# Redesigning a helical minibinder against a mycobacterial nitroreductase

The surface covered by this binder combines a hydrophobic patch, formed by a helix and neighbouring strands, with loops carrying aromatic, polar and charged side chains. It belongs to a nitroreductase from Mycobacteriaceae. The 75-residue binder lays its first helix across this surface, while its second and third helices reach the loops.

Target sequence: MNASRGRLKLSVSVPMVVLTSVGARSGERREVPLSYFTDRGDVILIASNYGSTRHPAWYHNLRANPRCELYIGTRGGAFTASEVVDGKDRERLFALAVDRLARVFALHDKRSGESRKIPVLRLSPARYNS

Starting binder: MSEELIVIGAIILLFLKFKVENNPNITAEEIKKELEDHLKEVEKNFKKRDPKSFKEMEKYLREAFEKQILKPLLQ

Modelled complex:
């Protein structure tokens, strides 16, 4: 029998990653835990900021310096970030995020409505995609 | 509930779960305070924009927080 306890815990656990970015002005390393999902082998991050008109600091850091690191526990490595600017691709990824995130609330009836454009970022492993 | 508030509320819940999982000494009072701090920030941005959708998100978030975080924490 293997580590079934660990598997069960992970199946109900929140998928979180620690992003390490370079501060846009300071040059210092910044760490922030973020929820994520994957698409086509890349990590997808949603730059939500409580509905503020300002984007999160980590978004600005990645715009200034797209090289970053992602870690889950001790596993991780270097990534390169890009904002998803193609309208169709952005809308697809955002809709996927909404669908998955609505399940967090056990929300059965999604409501359509006008929403502020929240940036969607794609982080690709740095080895082959930068 | 607007899609933006679904994203915001769910991300808050997931972040709070992460904090409990990674801070085994966190108390119910401490994590409740964090929830309230997050909700205050959202309220500042949505109180005038869409108060109805904010109240709906708040309801779902508090229910999920109780079930998924508080109950397990208090055993």
């Amino acid at each position: 029998m293997n580590a079934s306890r660990g598997r069960l815990k992970l199946s109900v656990s929140v998928p979180m990653v620690v992003l390490t970015s370079v501060g846009a002005r300071s040059g210092e390393r910044r760490e922030v835990p973020l929820s994520y999902f994957t698409d086509r082998g890349d990590v997808i991050l949603i730059a939500s900021n409580y509905g503020s008109t300002r984007h999160p600091a980590w978004y600005h850091n990645l715009r200034a310096n797209p090289r970053c690191e992602l870690y889950i526990g001790t596993r991780g490595g270097a990534f390169t970030a890009s904002e998803v600017v193609d309208g169709k691709d952005r809308e697809r990824l955002f809709a996927l995020a909404v669908d998955r995130l609505a399940r967090v609330f056990a929300l059965h009836d999604k409501r359509s409505g006008e929403s502020r454009k929240i940036p969607v970022l794609r982080l690709s492993p740095a080895r082959y995609n930068s | 509930m607007s899609e933006e508030l679904i994203v915001i509320g769910a991300i808050i819940l997931l972040f709070l779960k992460f904090k409990v999982e990674n801070n085994p000494n966190i108390t119910a009072e401490e994590i409740k305070k964090e929830l309230e701090d997050h909700l205050k920030e959202v309220e500042k941005n949505f109180k005038k924009r869409d108060p109805k959708s904010f109240k709906e998100m708040e309801k779902y978030l508090r229910e999920a927080f109780e079930k998924q975080i508080l109950k397990p924490l208090l055993q």

All structures here are computed, and effects on binding are judged from those models rather than measured. Each mutant is made from and compared with the reference, the best design so far. Mutations always refer to the binder.

## S2E and L61Y

Together, S2E and L61Y are predicted to impair binding severely. In the reference, S2 grazes target E114 and L61 rests against target F105. The mutant has no reliable bound model, so repulsion at the first site and crowding at the second remain guesses.

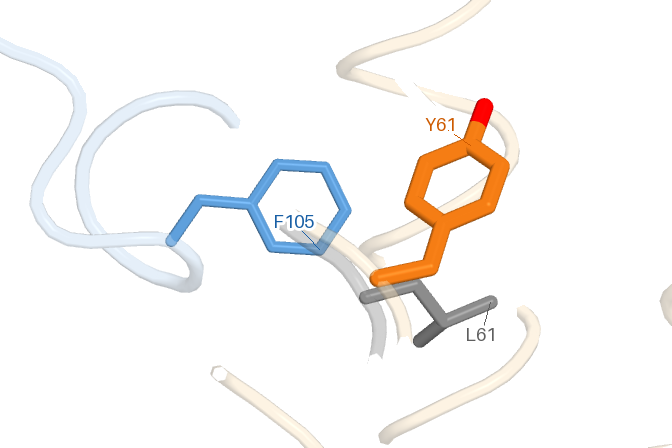
L61Y overlaid on the reference pose near target F105, with the old side chain gray, the new one orange and target residues blue. The close-ups each come from a single predicted structure, whose polar contacts are dashed; the text follows the consensus of the predictions, so the two can differ.

## E41Q

With E41Q, predicted binding is stronger. Both side chains lie against target Y50 from helix 2, but glutamine carries no charge. Helix 1 also gains contacts with target P15, V98 and L101, although the local chemistry does not explain why. This mutant becomes the reference.

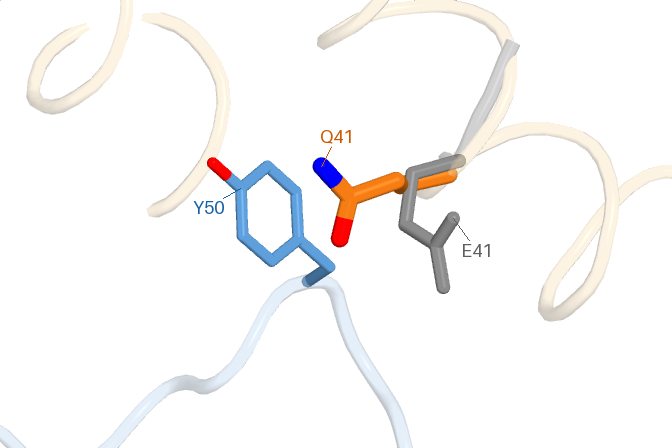
E41Q beside target Y50.

## I6S

Predicted affinity falls sharply with I6S. The isoleucine, in helix 1, covers target V98, A102 and L107, and with serine no dependable complex emerges. A small hydroxyl-bearing side chain is probably a poor partner for this nonpolar patch.

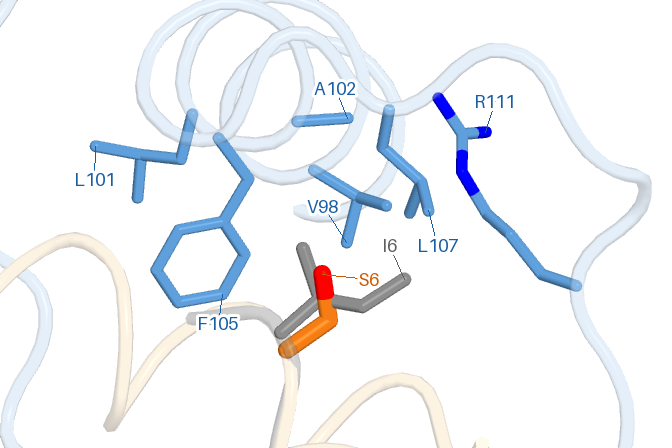
I6S overlaid on the reference pose near target V98, A102 and L107.

## E4S and A10T

The pair E4S and A10T is expected to hurt. Serine trades glutamate's contacts with target S115, R116 and I118 for a hydrogen bond to the S115 backbone. Threonine adds one to the backbone of target L101, but binder I11, L13 and L14 lose nonpolar contacts. Either mutation could be responsible.

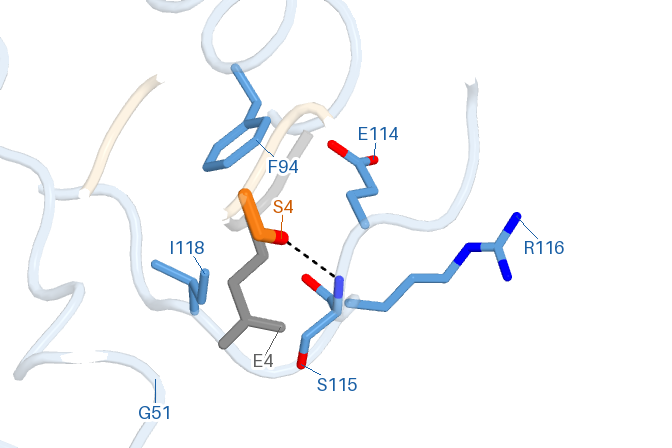
E4S near target S115, R116 and I118.

## E4D

E4D is predicted to be harmless. Aspartate keeps the contacts with target S115, R116 and I118, including the hydrogen bond to the R116 backbone. A shorter acid appears sufficient, but offers no advantage, so E4 stays.

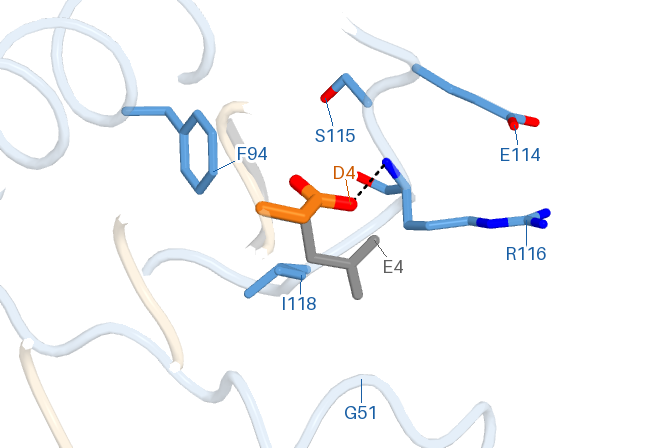
E4D near target S115, R116 and I118.

## I11Q

I11Q is predicted to improve binding. Isoleucine touches target L101, whereas glutamine hydrogen-bonds to target S48 and the backbone of target I46. Its amide probably satisfies polar groups that a hydrocarbon cannot, even this close to the hydrophobic patch. Q11 is carried forward.

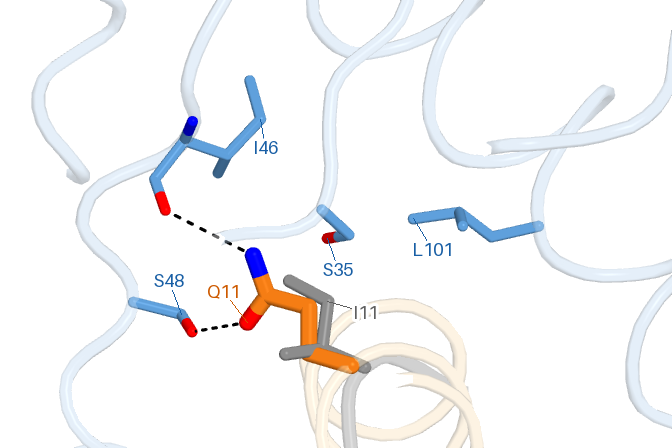
I11Q among target I46, S48 and L101.

## V7L and Y60V

Predicted affinity rises when V7L is combined with Y60V. Leucine keeps target F94 and L101 and exchanges V98 for I46 and A97, plausibly filling the patch better. In helix 3, valine keeps target F105 and exchanges L107 for V104 and H108. Binder M1 also settles against this loop, forming a backbone hydrogen bond with target D109. The credit cannot be divided, and both mutations enter the reference.

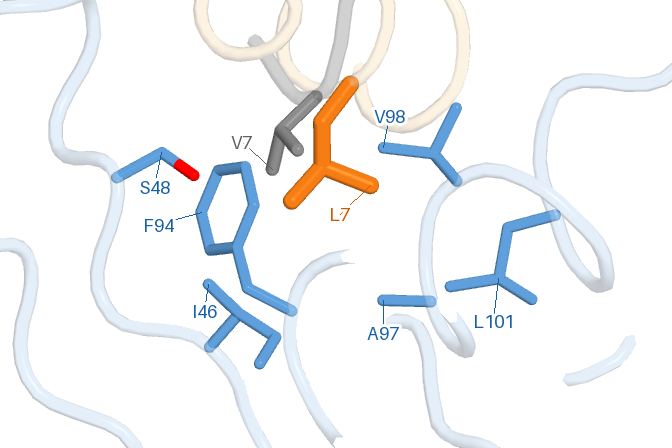
V7L among target I46, F94, A97, V98 and L101.

## H38I

H38I leaves predicted binding about the same. Histidine, in helix 2, both touches and hydrogen-bonds to target Y50, while isoleucine only touches it. The bond therefore seems dispensable, but the reference keeps H38.

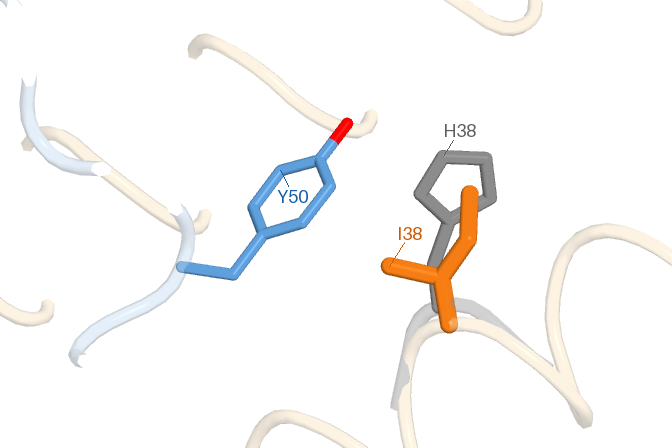
H38I beside target Y50.

## L14T and N45L

L14T with N45L is predicted to be very harmful. Leucine 14 spans target V14, P15 and L101, whereas threonine reaches only P15 and M16. At position 45, leucine stays against target G51 and S52 but cannot make asparagine's hydrogen bond to the Y50 backbone. Either loss may contribute.

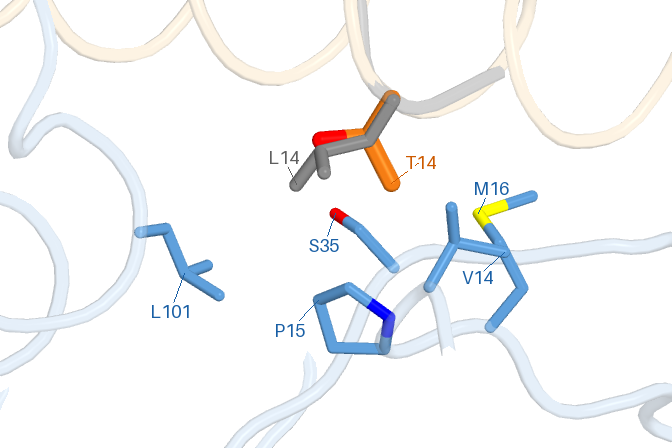
L14T near target V14, P15, M16 and L101.

## Q11R

Predicted binding is much weaker with Q11R. Arginine still hydrogen-bonds to target S48 and the I46 backbone, so those bonds do not explain the result. Further away, binder M1 loses target H108 and D109, suggesting that the longer, charged side chain shifts the helix.

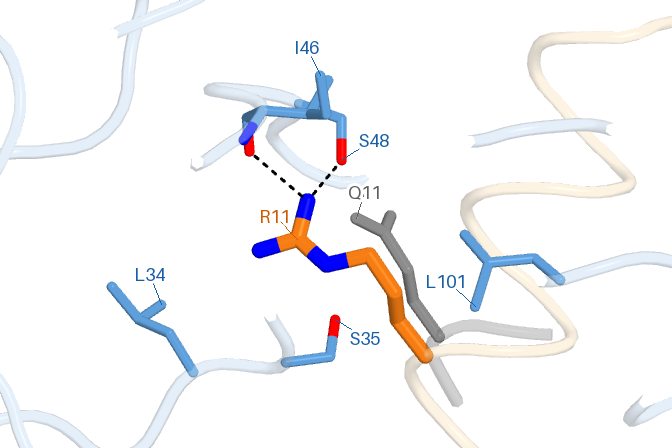
Q11R near target I46 and S48.

## K17E

K17E is expected to make little difference. Lysine only brushes target V14, and glutamate lies more firmly against it. Tolerance of a charge reversal suggests that this edge of helix 1 contributes little. The mutation is not kept.

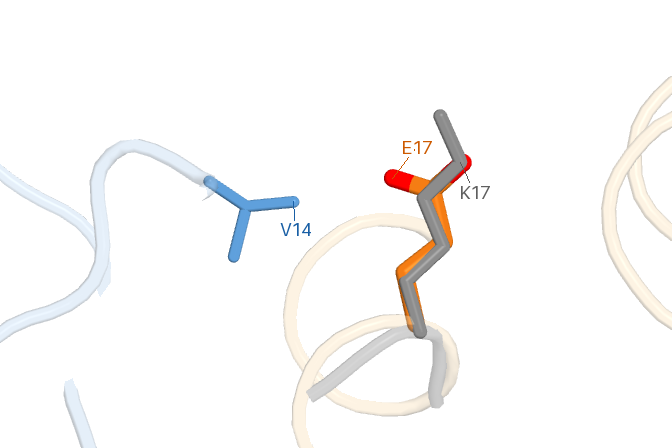
K17E beside target V14.

## I6M and N45S

Combining I6M and N45S has no clear effect on predicted affinity. Methionine preserves isoleucine's current contacts with target F105 and K110 and adds V98 and H108, consistent with a preference for nonpolar bulk. Serine bonds to the backbone of target G51 in place of Y50. The reference stands.

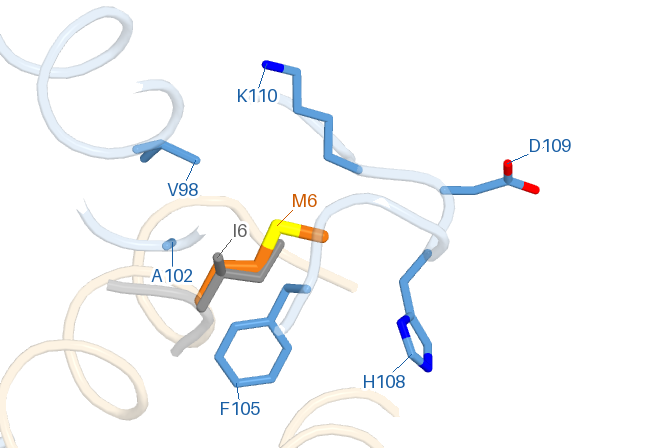
I6M among target V98, F105, H108 and K110.

## L7V and Q41D

The combination of L7V and Q41D is predicted to impair binding. Valine gives up target I46 and A97 while regaining V98, and the short aspartate loses target Y50. Binder M1 also loses loop contacts. This fits a benefit from L7, but does not isolate it.

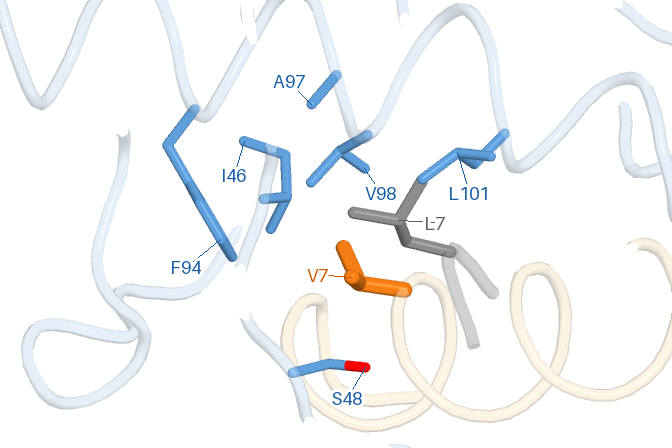
L7V among target I46, F94, A97, V98 and L101.

## E3K and L14A

Predicted affinity drops with E3K and L14A. E3 lies against target K110 and forms a backbone hydrogen bond with R111, whereas lysine only skims these basic residues, perhaps repelled by them. Alanine retains target V14 but loses P15 and L101. Both mutations are plausible causes.

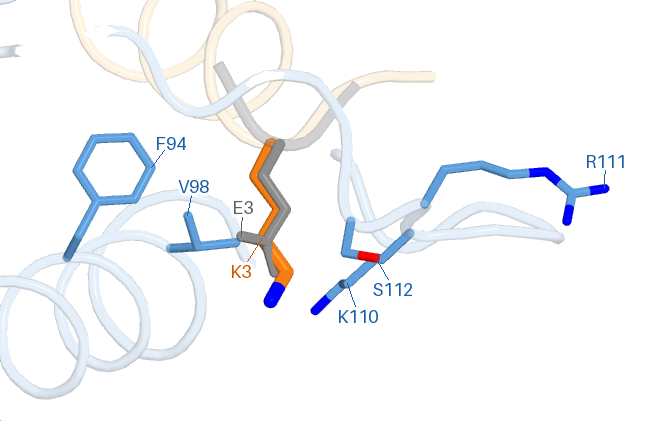
E3K near target K110 and R111.

## N22K and Q41E

N22K together with Q41E is predicted to be neutral and is not retained. Neither side chain at position 22 makes lasting contact with the target, and glutamate, like glutamine, meets target Y50. The earlier advantage of Q41 may therefore depend on the surrounding sequence.

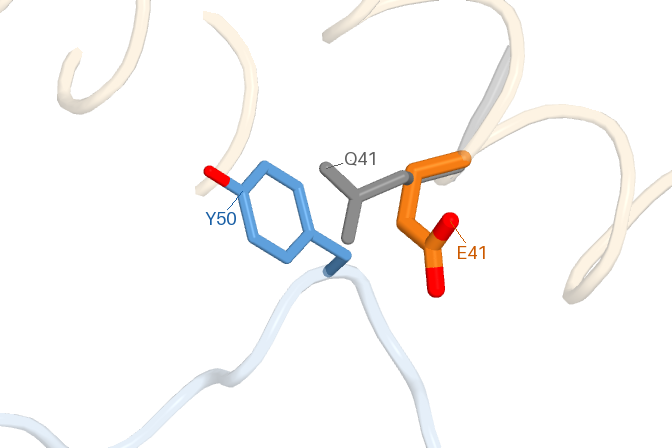
Q41E beside target Y50.

## A10L

A10L is expected to hurt badly. Alanine sits against target A102, and leucine extends to L101 and F105 as well. However, binder M1 loses target F105, H108 and D109. The larger side chain probably wedges apart surfaces that alanine allows to meet.

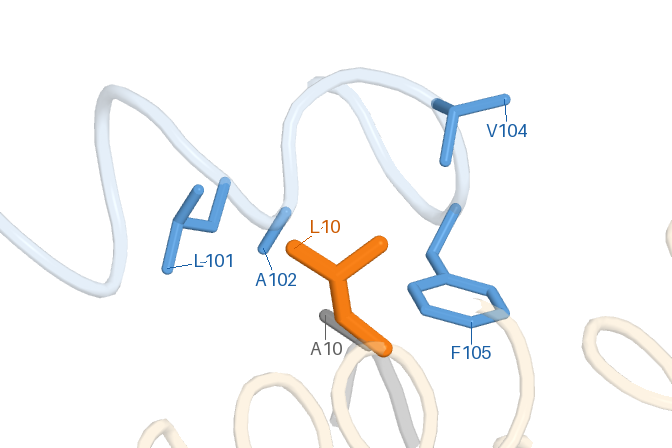
A10L near target L101, A102 and F105.

## F15Y and H38Y

With F15Y and H38Y, predicted binding is essentially unchanged. Tyrosine 15 keeps target P33 but exchanges M16 for Y50. Tyrosine 38 touches target Y50 without histidine's hydrogen bond, while binder Q41 and V42 lose that ring. The exchanges may offset each other, and neither mutation is kept.

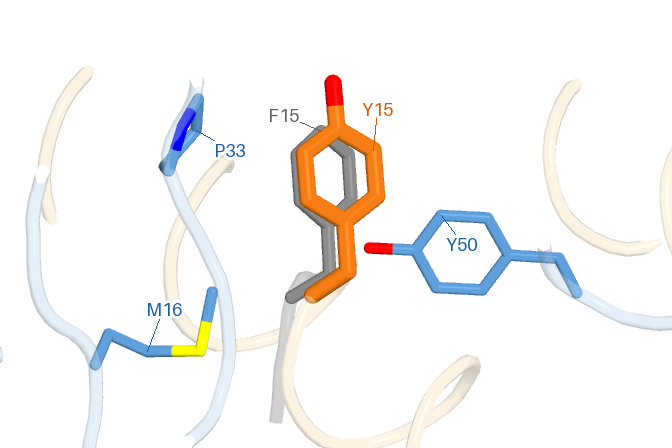
F15Y near target M16, P33 and Y50.

## L7Y

L7Y is predicted to impair binding greatly. Tyrosine keeps leucine's partners, reaches target S48 and hydrogen-bonds to target S35. Yet binder M1 again loses target F105, H108 and D109. The ring may be too large for the helix to stay properly seated.

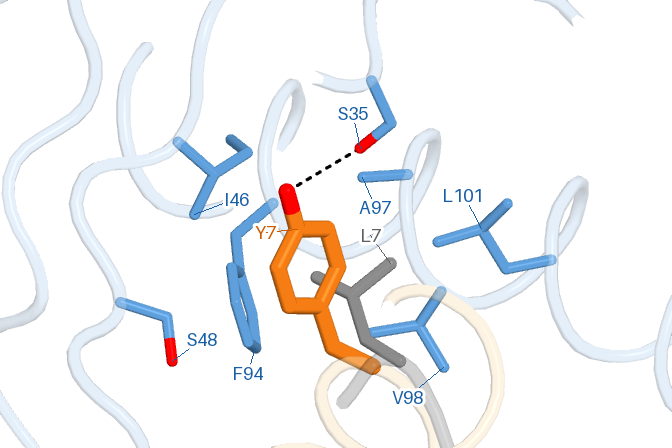
L7Y among target S35, I46, S48, F94, A97 and L101.

## H38F

H38F is expected neither to help nor to hurt. Phenylalanine lies against target Y50 without a hydrogen bond, as isoleucine and tyrosine do, so simple contact appears to be enough. The reference is unchanged.

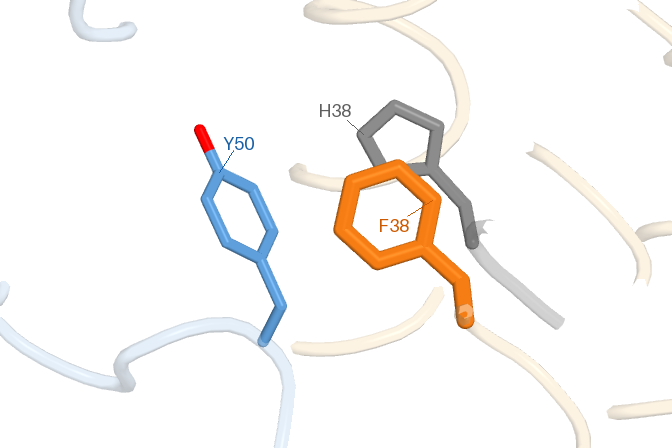
H38F beside target Y50.

## The resulting design

The best design carries V7L, I11Q, E41Q and Y60V. Its interface is modelled with confidence, and its predicted binding is far stronger than that of the starting binder.

Final binder: MSEELILIGAQILLFLKFKVENNPNITAEEIKKELEDHLKQVEKNFKKRDPKSFKEMEKVLREAFEKQILKPLLQ

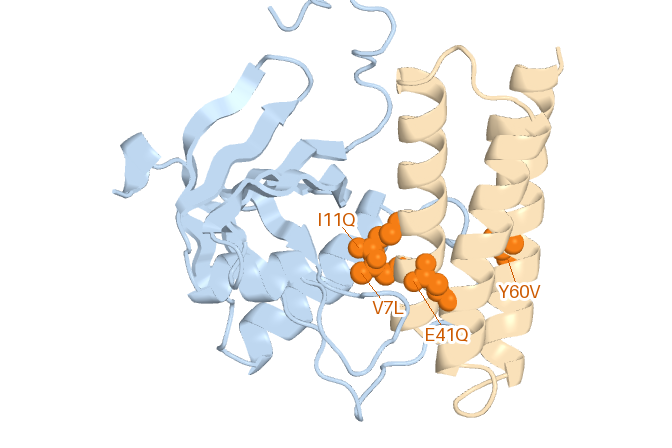
The final complex, with the target pale blue, the binder pale orange and side chains that differ from the start as orange spheres.

## What this target wants

The predictions favor a closely fitted helix 1. Binder position 6 suits a substantial nonpolar side chain, and position 7 suits leucine against target I46, F94, A97 and L101. Position 10 is best left as alanine. At position 11, a neutral amide serves target S48 and the I46 backbone better than isoleucine or arginine. Leucine at 14 and acids at 3 and 4 are worth keeping, although the evidence against replacing them comes from double mutants.

Around this core, binder F15 and F18 cover target M16 and P33, while M1 and V60 meet the loop bearing target F105 and H108. Helix 2 gathers around target Y50, accepting several bulky side chains at position 38 and glutamine or glutamate at 41. Positions 17 and 22 appear permissive.

The models argue against serine at 6, leucine at 10, tyrosine at 7 and arginine at 11. The last three preserve or add local contacts while the binder's N terminus loses its hold on target H108 and D109, so a side chain is best judged by how the whole interface settles around it.